The starting design was a 65-residue helical minibinder set against the bacterial 16S rRNA methyltransferase RsmD. It lay across a target helix and the neighbouring strand, with several side chains gathered around one phenylalanine. All the structures and binding outcomes here came from computation, not from experiment.

Target sequence: MSIRISGGRFKGQLIGSPQAANGVRPTTERVKLAIFSILRTCSVQDKSVLDLYSCTGALGLEAISRGAATVDMVEKNFKNYKLILENVKKLDVQDVAKVYKSTVKDFLNHINKKYELILVDPPFELNEWESILMNICHRGILNNGGVLVAEHSSGLSLEKKYGELEMSDQRKYGDSLVSFFEVCNG

Starting binder: DEEKRAMFENMYESSSEFKALADRMKREFRRDGGPTPESLRRLRELMNDDEEMIRFTLAYVAANA

Folding the sequences together gives this model.
Amino acid sequence: MSIRISGGRFKGQLIGSPQAANGVRPTTERVKLAIFSILRTCSVQDKSVLDLYSCTGALGLEAISRGAATVDMVEKNFKNYKLILENVKKLDVQDVAKVYKSTVKDFLNHINKKYELILVDPPFELNEWESILMNICHRGILNNGGVLVAEHSSGLSLEKKYGELEMSDQRKYGDSLVSFFEVCNG
Amino acid sequence: DEEKRAMFENMYESSSEFKALADRMKREFRRDGGPTPESLRRLRELMNDDEEMIRFTLAYVAANA
């Protein structure tokens, strides 16, 4: 199966995706397009990006295509990790795209780096939103002026604030909500 | 195999669980000549039963024990 890069320098190129099982739908192209439409170029161009729960790398690789300076992609499942490596090689972006086979928790506890855009798109059954968002805030992983994008079930209510992370926008796309957070000092 | 070595090194640096398992298996190879059944079972879980990567990992750990 393949996923299409929807914008930027790799627009129209196909990257690999796992074979979908019956009744399982991949993250929709519509939601990906919506995220990058809302983010606008100034939130992506020349920025350092972190893609948590990366799966196929679709969001992170879209960011690179749209002008991000670097992307770090985190995936714990070995089969998905290998797929992301193949997709990175296919687009020939190994010099700016790094892939980590790790849980998000381990990654956040060990990374000594800050990001200007963080993309968080876990399975909808994830029950660790507060823990993840507080960890990102506590460890100072999102730069001031940076944006964190959280895609989650419309049946799940995220708080408006997690430490210094404050929700600045939220959009609904079917059963998904996309929540945008920024660092607020003061 | 350079791709498999790069994957090993990435996991060793980025996953505390894999690092601990690899380090434990190095000790098991030095002492016993091979991994314990529990270490092998855990490796299979972490690699989603990817036989090529499992074989590479065991050989690489043995060579560096």

Below, residues numbered up to 65 are the binder's, and higher numbers are the target's. The central phenylalanine was F78, contacted by M7 and M11 from binder helix 1, M47 from helix 3, loop residue D50 and M53 from helix 4. N10 and N48 hydrogen-bonded to the target's backbone. E3 and D50 formed salt bridges with K89 and K82, while S14 and S16 reached toward Y100 and D106. Each design was compared with the best one so far, the baseline.

The first edit was S15D, and the predicted hold on the target became much tighter. The serine, in the loop after helix 1, had only grazed K101. Aspartate formed a salt bridge with that lysine, which apparently outweighed sitting near the negative D106. Elsewhere, N48 gained a hydrogen bond to the K79 backbone and N10 lost one to Y81. S15D entered the baseline.

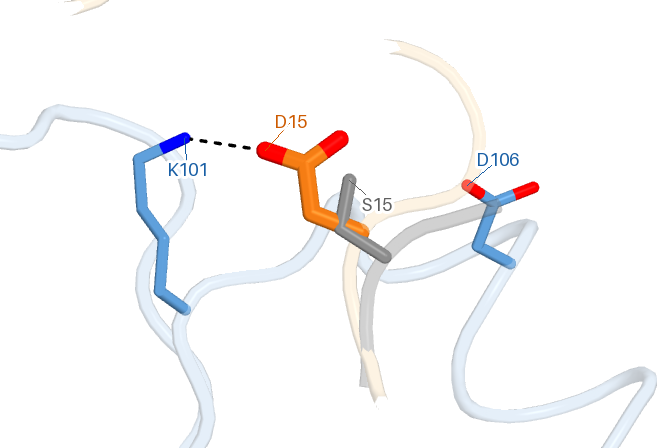
S15D beside K101 and D106, with the old side chain gray, the new one orange and target residues blue. Each close-up shows one of several predicted models, with close polar atoms joined by dashes; a bond that most other predictions lack is treated as absent in the text.

Combining D15Q, N48S and M53F greatly weakened predicted binding. Q15 hydrogen-bonded to K101 and touched S102, but gave up the charge pairing. S48 rested against K79 without the asparagine's bonds to the F78 and K79 backbone. F53 still met F78, while M7 lost contact with that ring and N10 regained its bond to Y81. The lost polar contacts may have mattered, but no single edit could be blamed.

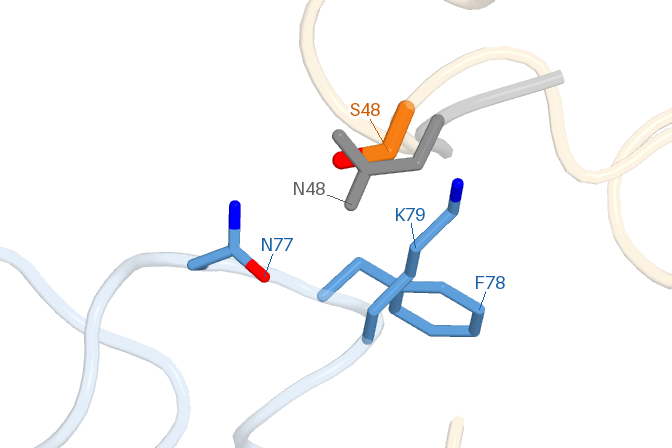
N48S with target residues N77, F78 and K79.

D50P on its own sharply lowered predicted affinity. The aspartate had lain against F78 and paired with K82, and with proline there was no reliable model of the complex. Proline removes the charge and constrains the backbone, so either the missing salt bridge or a distorted loop could have been responsible.

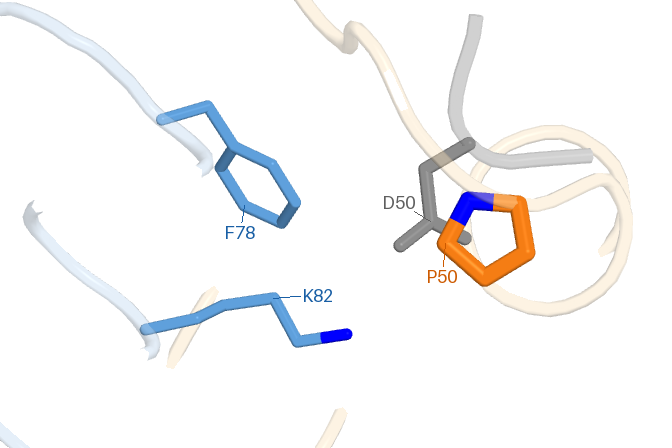
D50P with target residues F78 and K82.

The variant with N10A, L46I and N48T was predicted to bind worse. N10 had packed against Y81 and hydrogen-bonded to the backbone of V99 and K101, whereas alanine only brushed Y81. T48 touched K79 but made neither of the asparagine's backbone bonds. Position 46, in helix 3, stayed marginal to the interface. The two asparagine replacements were therefore the likelier causes.

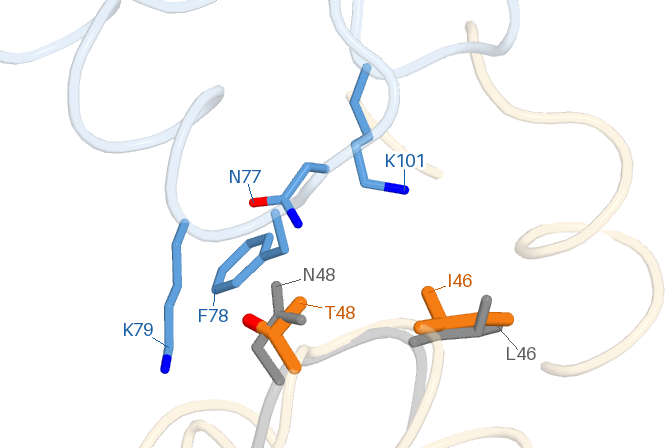
N48T and L46I with target residues N77, F78, K79 and K101.

With N10L alone, predicted binding went down steeply, and the binder could not be placed with confidence. Leucine is close to asparagine in size but has no amide to bond with the edge of the target's strand. That suggested the position needed hydrogen bonding as well as bulk.

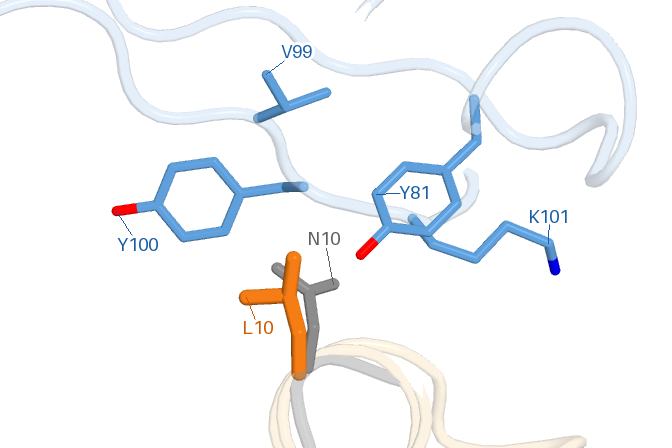
N10L laid onto the earlier design's pose, with Y81, V99, Y100 and K101.

M7V, M47H and N48Q together made the modelled hold much looser. V7 still touched F78 and Y81 but no longer reached L85. H47 stayed against F78, and Q48 kept both backbone hydrogen bonds. The contacts changed too little to explain so large a drop, though replacing two flexible, greasy methionines with a short branched residue and a polar ring may have spoiled the fit.

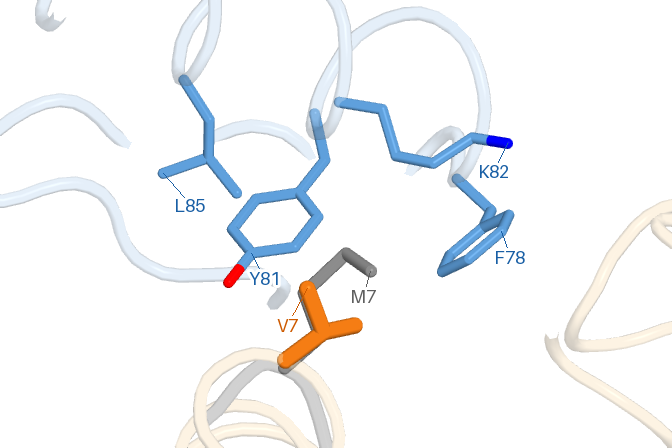
M7V with target residues F78, Y81, K82 and L85.

The next design carried E9L, S14W and R42A, and predicted binding strengthened greatly. At the end of helix 1, serine had touched Y100 and hydrogen-bonded to the K101 backbone. Tryptophan gave up that bond but spread across Y100, F107, H110 and I111, keeping the bond from its own backbone to S102. A broad indole suits such an aromatic, largely nonpolar patch. Positions 9 and 42 made no lasting target contact before or after, so W14 was the probable source, although it was never tried alone. All three edits joined the baseline.

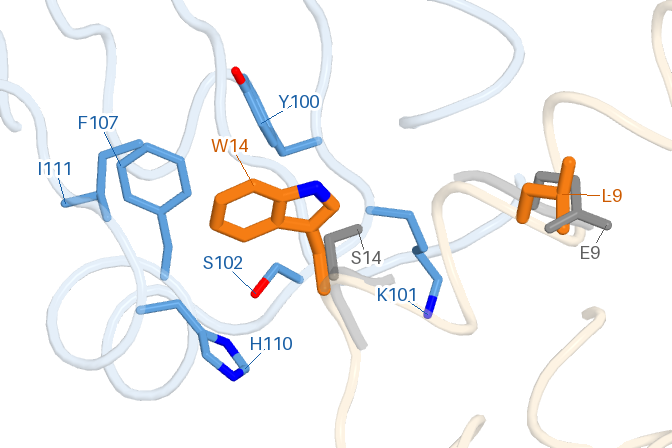
S14W and E9L with target residues Y100, K101, S102, F107, H110 and I111.

N10G, M11F and N48V cut predicted affinity severely and left no dependable pose. Glycine removed the amide that bonded to the strand, and it also tends to destabilise helices. Phenylalanine put a rigid ring where methionine had fitted against F78 and K101, and valine could not supply N48's hydrogen bonds. Their separate costs were unresolved.

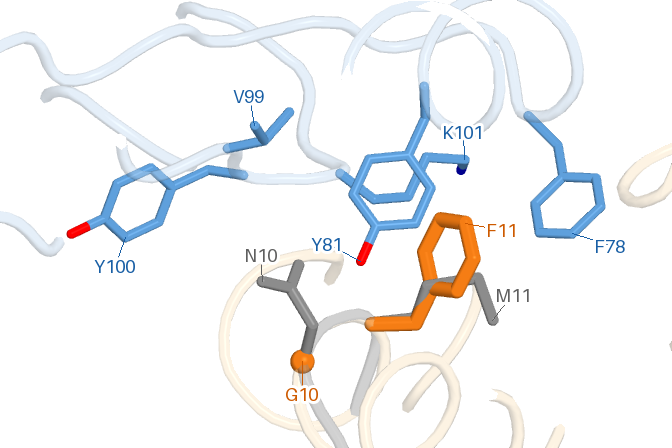
M11F and N10G laid onto the earlier design's pose, with F78, Y81, V99, Y100 and K101.

The M11Q, E13L and W14Q variant was predicted to bind far worse. No trustworthy complex emerged. E13 had only skimmed H110, but M11 and W14 had supplied much of helix 1's nonpolar contact. Putting polar glutamines opposite both F78 and the Y100 patch plausibly cost that packing.

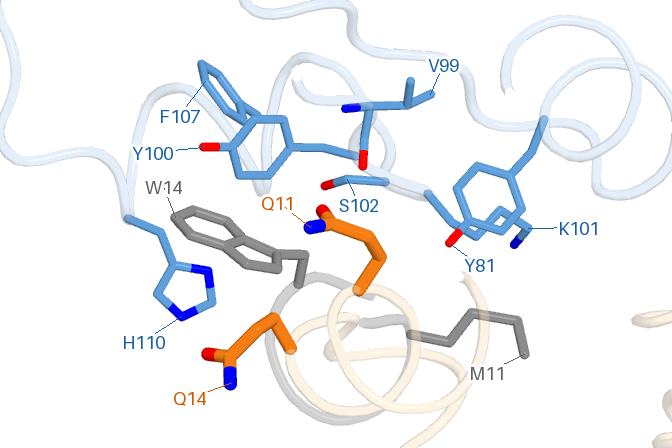
W14Q and M11Q laid onto the earlier design's pose, with Y81, V99, Y100, K101, S102, F107 and H110.

When N10V, M11D and D15T were made together, predicted binding fell a long way, with no settled placement for the binder. All three original residues had contacted K101, through a backbone hydrogen bond, packing and a salt bridge respectively. Aspartate at 11 also put a charge where F78 had met a nonpolar chain, which is usually costly.

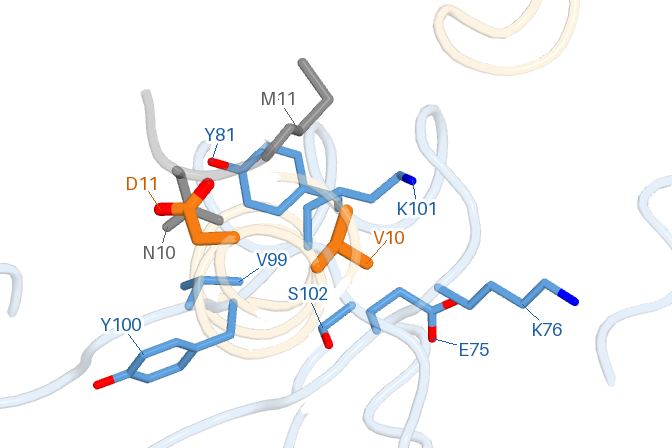
M11D and N10V laid onto the earlier design's pose, with Y81 and V99 to S102 among the target residues.

Changing to N10Y, S16H and D50Q left the predicted grip much looser and the pose uncertain. Tyrosine was probably too bulky for the asparagine's place beside Y81. Histidine replaced a small helix 2 serine that had bonded to D106 through both side chain and backbone, and glutamine removed the charge facing K82. Any of these could have contributed.

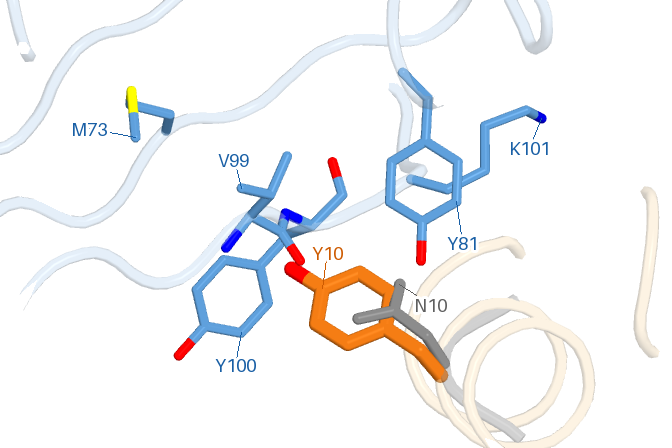
N10Y laid onto the earlier design's pose, with M73, Y81, V99, Y100 and K101.

N10K, M47Y and N48Y weakened predicted binding by a large margin. K10 lay against Y100, without the former Y81 packing or bonds to the strand. Y47 kept contact with F78, while Y48 exchanged its backbone bonds for a hydrogen bond to N77, packing there and on K79. Given the N10L result, position 10 was the leading suspect.

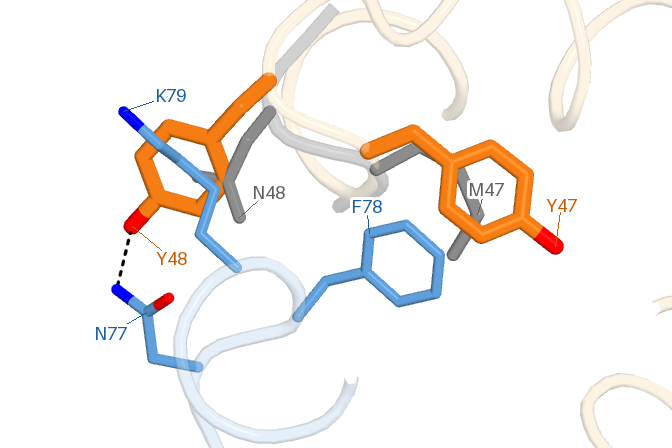
N48Y and M47Y with target residues N77, F78 and K79.

The set N10M, D15V and D50E reduced expected affinity drastically, and the model found no convincing arrangement. Methionine lacked the amide at 10, and valine could not pair with K101. Glutamate preserved the charge at 50 with a longer reach, but the other edits obscured whether that was acceptable.

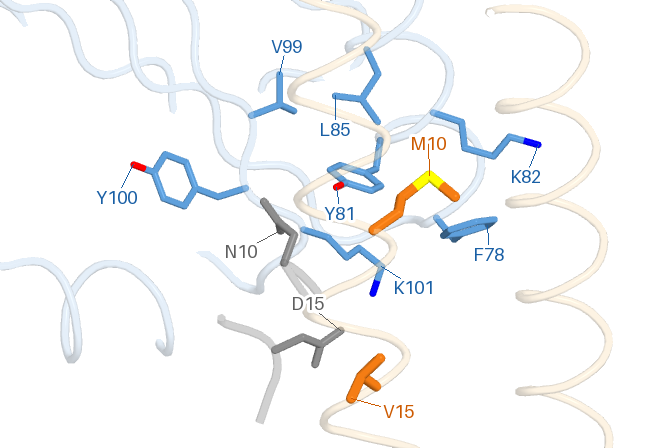
N10M and D15V laid onto the earlier design's pose, with F78, Y81, K82, L85 and V99 to K101.

The N48M variant was predicted to bind about as well as the baseline. Methionine lost the hydrogen bonds to the F78 and K79 backbone, yet packed against N77, F78 and K79. The wider contact may have compensated, or the bonds may have been worth little. Either reading cautioned against blaming position 48 for the earlier combined losses. The baseline kept N48.

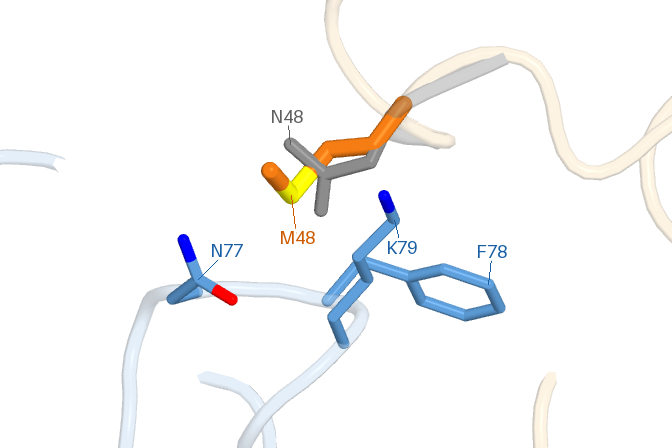
N48M with target residues N77, F78 and K79.

With N48H, predicted binding stayed roughly put. Histidine hydrogen-bonded to N77 instead of the F78 and K79 backbone, and leaned on both of those residues. This loop position evidently accepted quite different ways of meeting the start of the target helix. The edit was not carried forward.

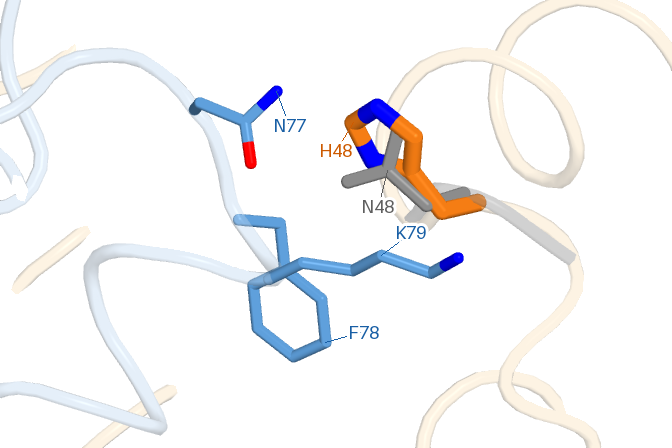
N48H with target residues N77, F78 and K79.

M7L, N48Q and D50W gave a far looser predicted hold, without a credible binding geometry. M7 had stretched across F78, Y81, K82 and L85, which branched leucine might not manage. Tryptophan at 50 removed the K82 salt bridge and added bulk beside F78. Since position 48 had tolerated other residues, those two edits seemed the likelier causes.

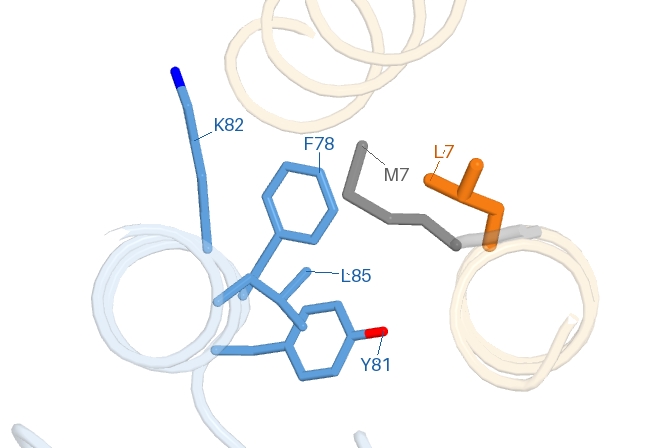
M7L with target residues F78, Y81, K82 and L85.

The reversal D15S left predicted binding essentially preserved. Serine only lightly touched K101 and D106, losing both the salt bridge and the nearby like charge. The contacts did not explain why aspartate had helped so much earlier, though with W14 present the binder may have depended on it less. The baseline retained D15.

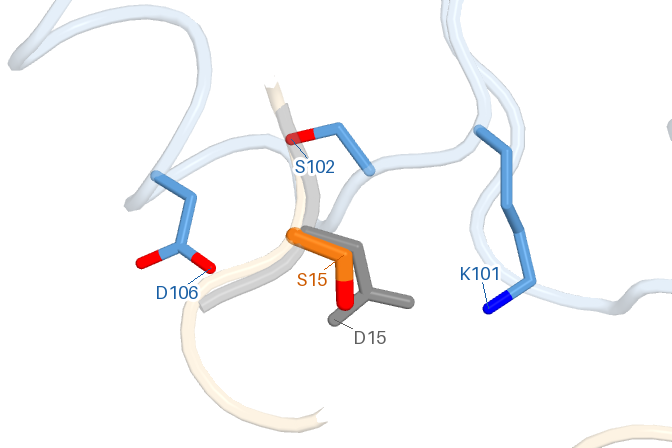
D15S with target residues K101, S102 and D106.

The best design overall carried E9L, S14W, D15 in place of S15, and R42A. It had a confidently modelled interface and was predicted to bind far better than the start.

Final binder: DEEKRAMFLNMYEWDSEFKALADRMKREFRRDGGPTPESLRALRELMNDDEEMIRFTLAYVAANA

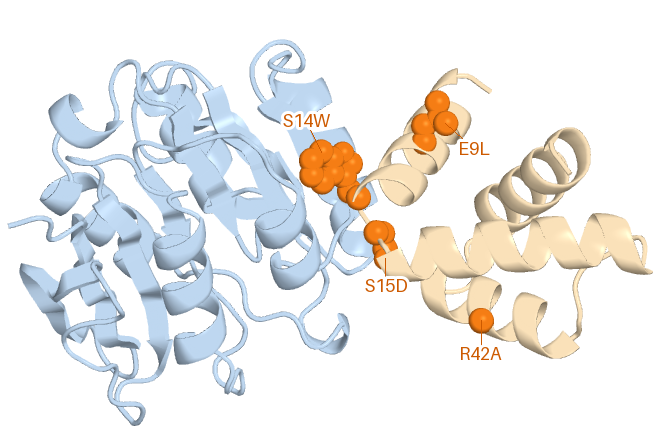
The final complex, with the target pale blue, the binder pale orange and side chains that differ from the start as orange spheres.

For this target, the predictions favored nonpolar packing on two patches, with hydrogen bonds to the strand between them. One patch centred on F78 and was covered by methionines at binder positions 7, 11, 47 and 53, although none of these was changed alone. The other, formed by Y100, F107, H110 and I111, suited a large aromatic residue at 14. Between them, asparagine at 10 bonded to the V99 and K101 backbone, and every design that replaced it fared worse.

Around the edge, the predictions favored keeping aspartate at 50 opposite K82. Aspartate at 15, opposite K101, helped early, but serine did about as well in the design containing W14. E3 against K89 and S16 against D106 persisted without being tested individually. Position 48 was forgiving, accepting asparagine, methionine or histidine. The clearest things to avoid were losing the amide at 10 and putting proline at 50, with less direct evidence against polar residues at 11 and 14.